User: Here is a 63-residue minibinder and its target, a BolA family transcriptional regulator from Pseudomonadota.

Target: MSIIYKVIEEKIINKLKPDVLIISDVSHLHKGHKGVLGMDLDETHFDIKIVSDIFINKSRIERQRIIYKLLKKELDERIHALSLDLSTVREDESKKN

Starting design: SQEEEDERLLERVLANNGGNIVVYPNPSDLEEGFRRFLEQAKKSGLSEEEARRAFRALQRLIQ

This is the structural model for those sequences.
Amino acid sequence: MSIIYKVIEEKIINKLKPDVLIISDVSHLHKGHKGVLGMDLDETHFDIKIVSDIFINKSRIERQRIIYKLLKKELDERIHALSLDLSTVREDESKKN
Amino acid sequence: SQEEEDERLLERVLANNGGNIVVYPNPSDLEEGFRRFLEQAKKSGLSEEEARRAFRALQRLIQ
Repeated sequence: MSIIYKVIEEKIINKLKPDVLIISDVSHLHKGHKGVLGMDLDETHFDIKIVSDIFINKSRIERQRIIYKLLKKELDERIHALSLDLSTVREDESKKN
Repeated sequence: SQEEEDERLLERVLANNGGNIVVYPNPSDLEEGFRRFLEQAKKSGLSEEEARRAFRALQRLIQ
């Protein structure tokens, strides 16, 4: 239950109303020796999956732009790396097949 | 325009990586960010020059 995780979650839910939202803090998988400072090791690397039909008729770049704009403050202040998996409901359903 | 061409290059990188790239938005990480992006861009068939153009488009996107 982290502060940045919660902010990201609330912003995405409020703006995109996603059918699926999975936020993973993967900082521990990408740590360098900067981690000896302790307090900068968590909440710096995120993988985010968003399934939302707001993405219908939007290019891959347009979808990314929506997220970067929404999370601008967090990207400027804390996030060192972000990976996004952005799809519509139909696109996500086709992956199960 | 040059910006539109650069975005088309970035779109190719995204398409070839399942829509996922790792973005390093902090200016202090730009060198590492480009190095990692270059690896993904080369898998999409971009030359190093094309990768630099796509990376500039990516930087504009997160600004």

How does the binder sit?

Expert: The structures and outcomes here all come from computational prediction, with nothing measured in a lab.

The binder's first helix lies against a target helix. Binder L10, E11, L14 and A15 cover the patch formed by target R60, I61 and Q64, while binder E7 forms a salt bridge with target R65. From the binder's third helix, L61 reaches target I61, R65 and Y68, and binder I62 also rests on that tyrosine.

A long binder loop supplies the rest. Its G19 backbone hydrogen-bonds to target Q64, its N20 touches target D85, and its V23 pairs backbones with target strand residue L82. Further along, binder Y24 meets target A81, binder P25 meets target L75 and H80, and binder D29 forms a salt bridge with target K34.

User: Is binding lost with D29N?

Expert: No, it's predicted to be preserved. The swap removes this loop residue's charge and its salt bridge to target K34, leaving the asparagine without a consistent partner. Nearby, binder N26 gains a hydrogen bond to the backbone of target L75. The bridge may simply contribute little. The starting design remains the parent, the one on which further swaps are made.

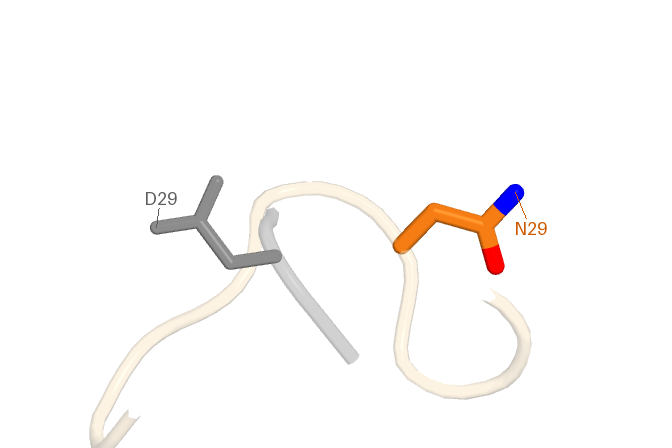
D29N with the old binder overlaid on the new pose, the old side chain gray and the new orange; target residues, blue in close-ups, are too distant to appear here. Throughout, dashed lines are the polar contacts of just the one model drawn; some don't hold up in repeat predictions, and the text doesn't count them.

User: Classify the effect of L14P on affinity: enhancing, neutral, or detrimental?

Expert: Detrimental, with a large predicted loss. Binder L14 lies against target R60, I61 and Q64, and with proline there the binder cannot be placed reliably. Proline lacks the backbone NH that a helix needs, so it probably distorts the first helix as well as removing leucine's packing. The swap is dropped.

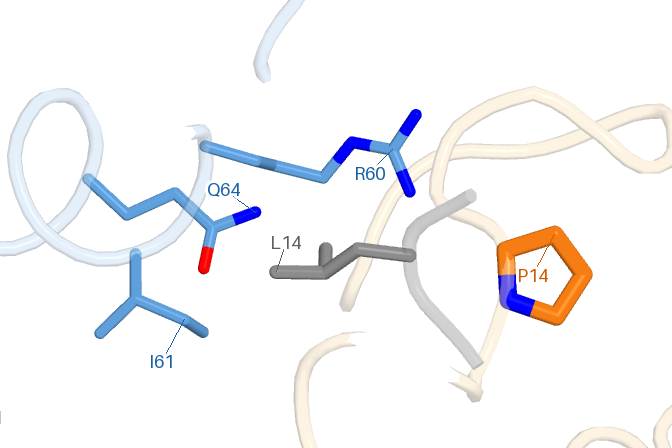
L14P with target R60, I61 and Q64.

User: Will the target be bound less tightly after N20L?

Expert: No, about equally tightly, by the prediction. Asparagine at this loop position touches target D85, while leucine spreads along target S83, L84 and D85. Covering more of the strand brings no evident benefit, so the parent stays.

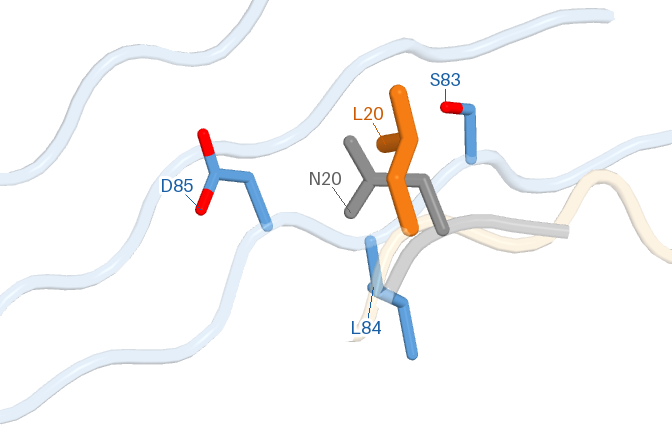
N20L with target S83, L84 and D85.

User: Does the D29A variant enhance binding?

Expert: No, modelled binding is essentially unaltered. Alanine gives up the salt bridge to target K34 and only grazes target H80. Since asparagine is tolerated too, the bridge looks dispensable, as charge pairs exposed to water often are. The parent keeps D29.

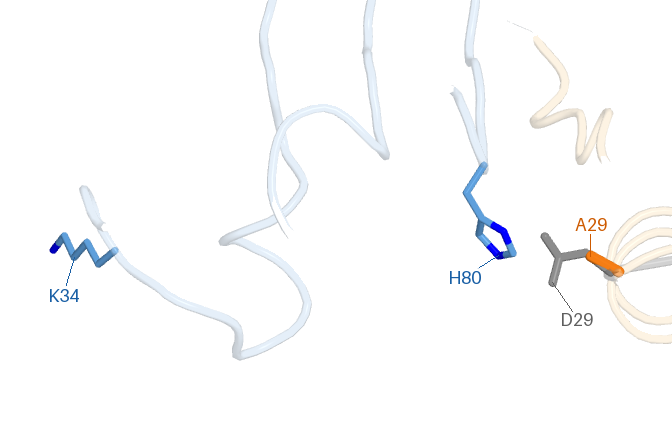
D29A with target K34 and H80.

User: I21L: good idea or bad idea for binding?

Expert: Neither, really. Predicted binding holds steady. In the binder's loop, either isomer only brushes target L82, S83 and L84, so moving the side chain's branch changes little. A salt bridge appears between binder E11 and target R60, but the swap isn't kept.

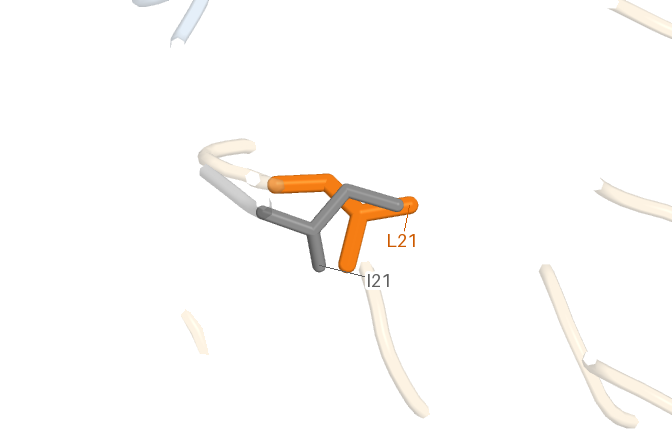
I21L, with no target residue near enough to show.

User: Is binding lost with N26Q?

Expert: No, a large gain is predicted. Binder N26 has no consistent contact, whereas glutamine hydrogen-bonds to the backbone of target L75, D76 and I79 and rests against target H80. Its extra methylene probably lets the amide reach the place where the target helix gives way to a loop, a setting that often leaves backbone carbonyls free. This variant becomes the parent.

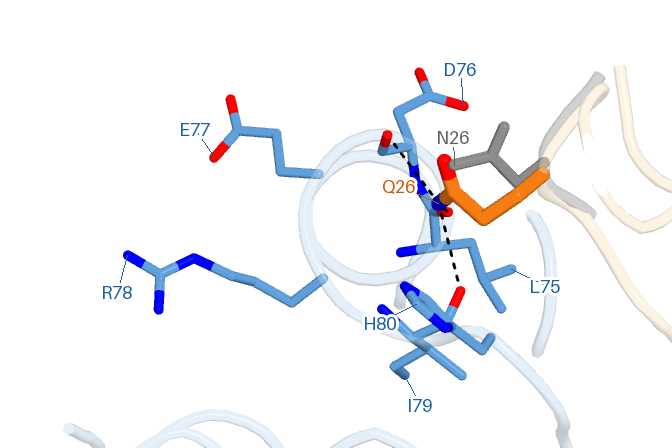
N26Q with target L75 through H80.

User: How would you classify V22A with S44A: enhancing, neutral, or detrimental?

Expert: Enhancing, in the prediction. Binder V22 skims target A81, L82 and S83, and alanine skims just the latter two. Binder position 44, in the second helix, has no lasting target contact either way. Elsewhere, binder E11 gains a salt bridge to target R60 and binder D29 a hydrogen bond to target H80, while the backbone of binder Q63 loses its bond to target K72. The benefit may be indirect, and neither swap can be credited alone. Both join the parent.

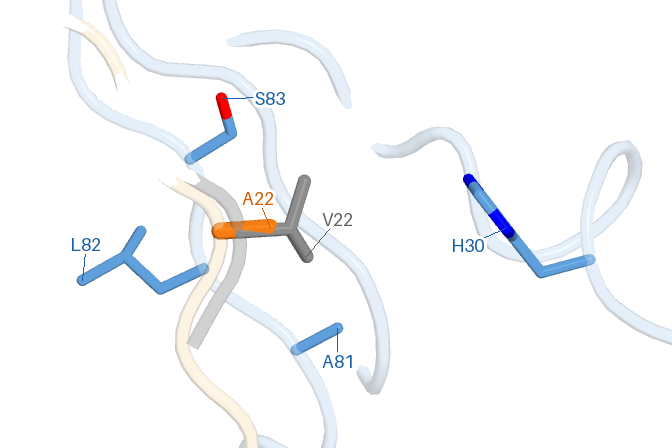
V22A with target H30, A81, L82 and S83.

User: Will the target be held less tightly after L58W and I62F?

Expert: Yes, far less tightly, as modelled. In the binder's third helix, L58 hardly reaches target Y68, while tryptophan presses on target Q64 and Y68. Binder F62 keeps isoleucine's contact with that tyrosine and adds a backbone hydrogen bond to target K72. However, binder V23 loses its packing against target L82, and binder L61 against target I61. The added bulk may push the existing contacts apart, though either ring could be responsible. Neither is kept.

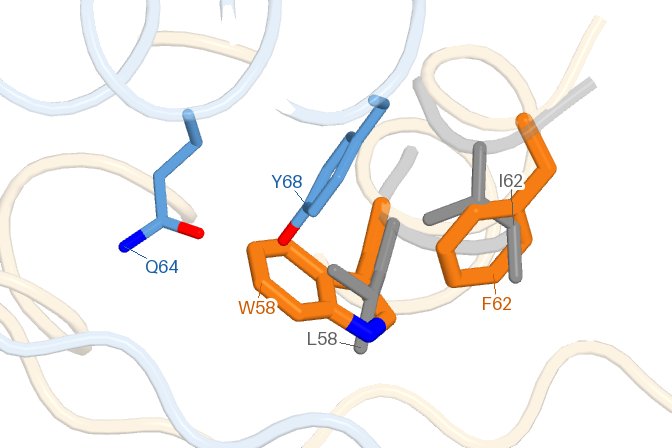
I62F and L58W with target Q64 and Y68.

User: Does N20H enhance binding?

Expert: No, expected binding is about the same. In this parent, binder N20 lies against target L84, and histidine lies against target D85 instead. No salt bridge forms with that acid, perhaps because histidine is usually uncharged. The parent stands.

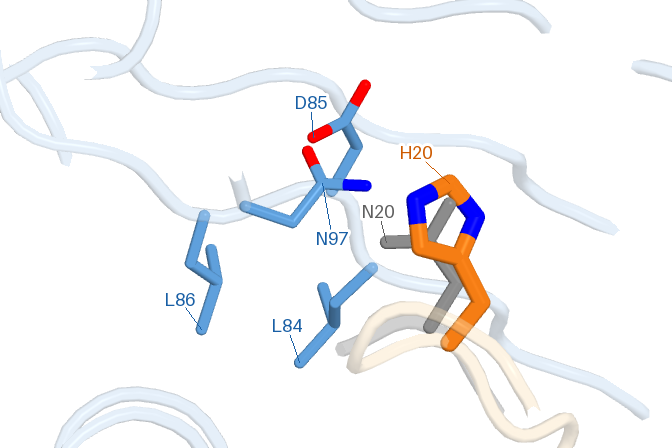
N20H with target L84, D85, L86 and N97.

User: I21T plus A22D: good idea or bad idea?

Expert: Bad idea by the prediction; binding drops sharply. Both original loop residues touch the target only lightly. Binder T21 now pairs backbones with target L84, and binder D22 packs against and hydrogen-bonds to target S83. These added contacts don't explain the loss. Removing a hydrophobic side chain or partly burying a charge might be costly, but the trial can't separate the swaps. Both are discarded.

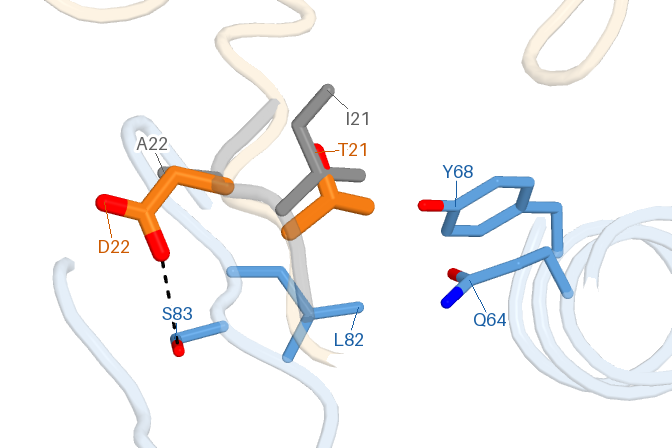
I21T and A22D with target Q64, Y68, L82 and S83.

User: Is binding lost with L14Q and G19I?

Expert: Yes, predicted binding declines. Binder Q14 still touches target R60, but trades leucine's packing on target I61 and Q64 for a hydrogen bond to the latter. Binder I19 loses glycine's backbone bond to target Q64 and just grazes target R60. Binder E11 shifts from target R60 to I61, losing its salt bridge, and binder N20 picks up target Q64. Poorer hydrophobic cover or a less flexible loop could each account for the decline. The parent is unchanged.

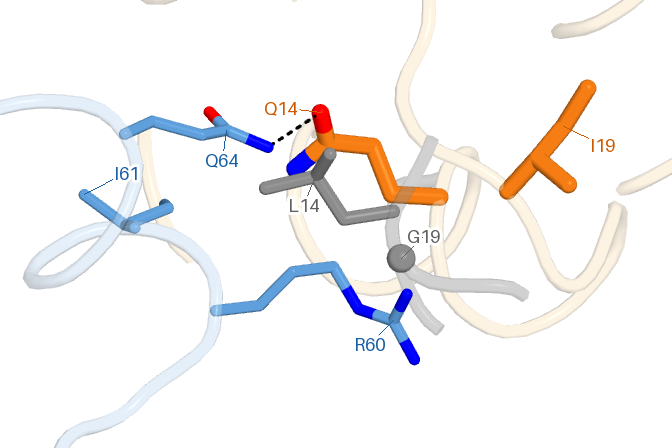
L14Q and G19I with target R60, I61 and Q64.

User: Classify L14K: enhancing, neutral, or detrimental?

Expert: Strongly detrimental to computed affinity. Lysine hydrogen-bonds to target Q64 but loses leucine's packing across target R60, I61 and Q64. Binder L10 also comes off target I61, binder E11 stops packing against target R60, and binder G19 loses its bond to target Q64. A positive charge probably suits this spot poorly, with a hydrophobic residue to cover and an arginine beside it. The parent keeps L14.

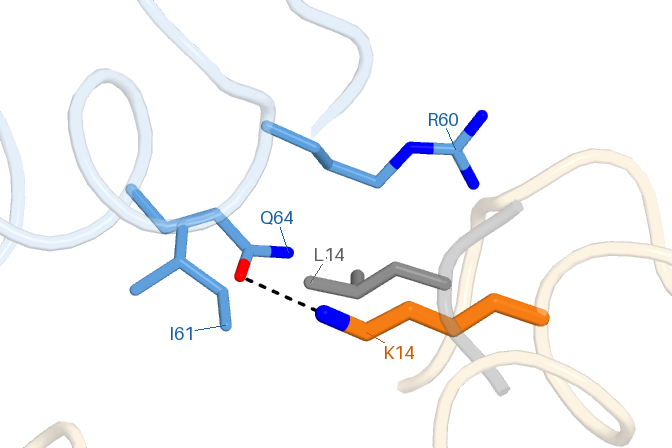
L14K with target R60, I61 and Q64.

User: Will the target be bound less tightly after N20V?

Expert: No, more tightly, according to the prediction. The loop residue's contact moves from target L84 to D85, and binder D29 loses its hydrogen bond to target H80. Leucine and histidine also reach target D85 without helping, so contacts alone don't explain the gain. Valine's beta-branching may favor an extended backbone alongside the target strand. N20V joins the parent.

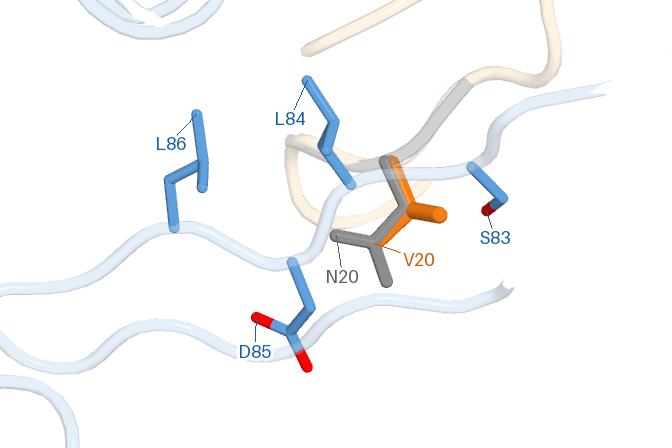
N20V with target S83, L84, D85 and L86.

User: Does A22K with I62L enhance binding?

Expert: No, predicted binding is little changed. Binder A22 only brushes target L82 and S83, while lysine lies against target A81 and S83. In the third helix, binder L62 rests on target Y68 just as isoleucine does. Neither swap is carried forward.

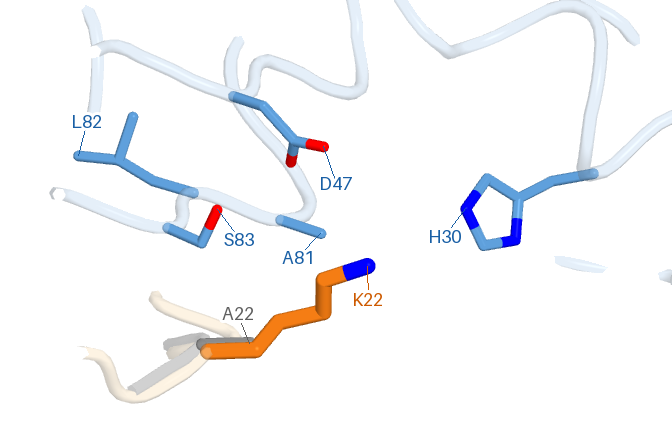
A22K with target H30, D47, A81, L82 and S83.

User: And A22K alone: good idea or bad idea?

Expert: Neither. Modelled binding holds steady. Lysine again replaces alanine's light touch with packing against target A81 and S83. This suggests that each swap in the previous pair is roughly neutral, with no gain masking a loss. The parent keeps A22.

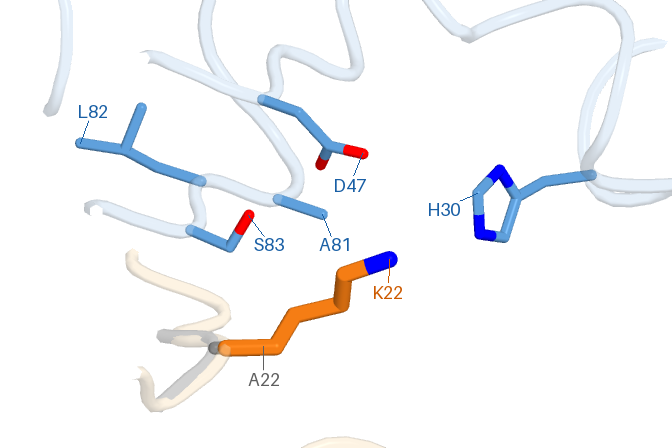
A22K alone, with target H30, D47, A81, L82 and S83.

User: Is binding lost with I21S and L61E?

Expert: Yes, predicted binding falls steeply. Where binder I21 makes only glancing contacts, serine hydrogen-bonds to target Q64 and pairs backbones with target L84. Binder E61 still lies against target R65 and Y68 and gains a salt bridge to the arginine, but loses leucine's contact with target I61. Binder L14 loses that isoleucine too, as binder E11 moves onto it and gives up its bridge to target R60. Binder G19's bond to target Q64 also goes. The new polar contacts probably can't replace the hydrophobic packing, though neither swap is tested alone. Both are dropped.

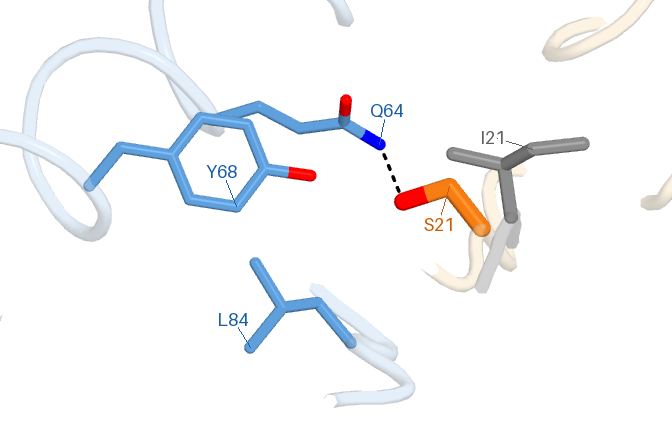
I21S with target Q64, Y68 and L84.

User: Which design comes out best overall?

Expert: The one carrying N20V, A22 from V22A, N26Q and S44A. It is predicted to bind far better than the start, with a confidently modelled interface.

Final design: SQEEEDERLLERVLANNGGVIAVYPQPSDLEEGFRRFLEQAKKAGLSEEEARRAFRALQRLIQ

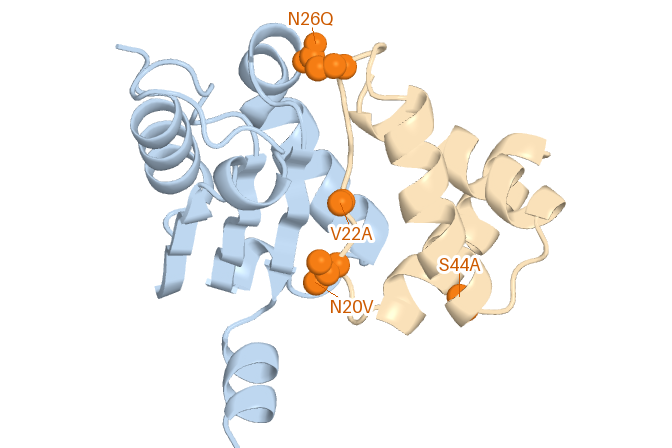
The final complex, with the target pale blue, the binder pale orange and the side chains that differ from the start as orange spheres.

User: What does this target want from a binder?

Expert: The predictions favor aliphatic side chains over the target helix: binder L10, L14 and L61 around target I61, and binder V23, L61 and I62 on target Y68. Binder E7 and E11 border that patch, pairing with target R65 and R60 respectively, though neither is varied.

In the binder's loop, they favor glutamine at 26, the clearest single gain, to reach the backbone of target L75, D76 and I79. They also favor valine at 20, with binder G19 and V23 keeping their backbone bonds to target Q64 and L82. Binder position 22 accepts alanine or lysine, and the charge at 29 appears optional.

They disfavor proline or lysine at binder position 14. They also disfavor, as pairs, bulky aromatics at 58 and 62, L14Q with G19I, I21T with A22D, and I21S with L61E. Each of those pairs adds hydrogen bonds and still loses predicted affinity, so new polar contacts look most useful where they leave the hydrophobic packing intact.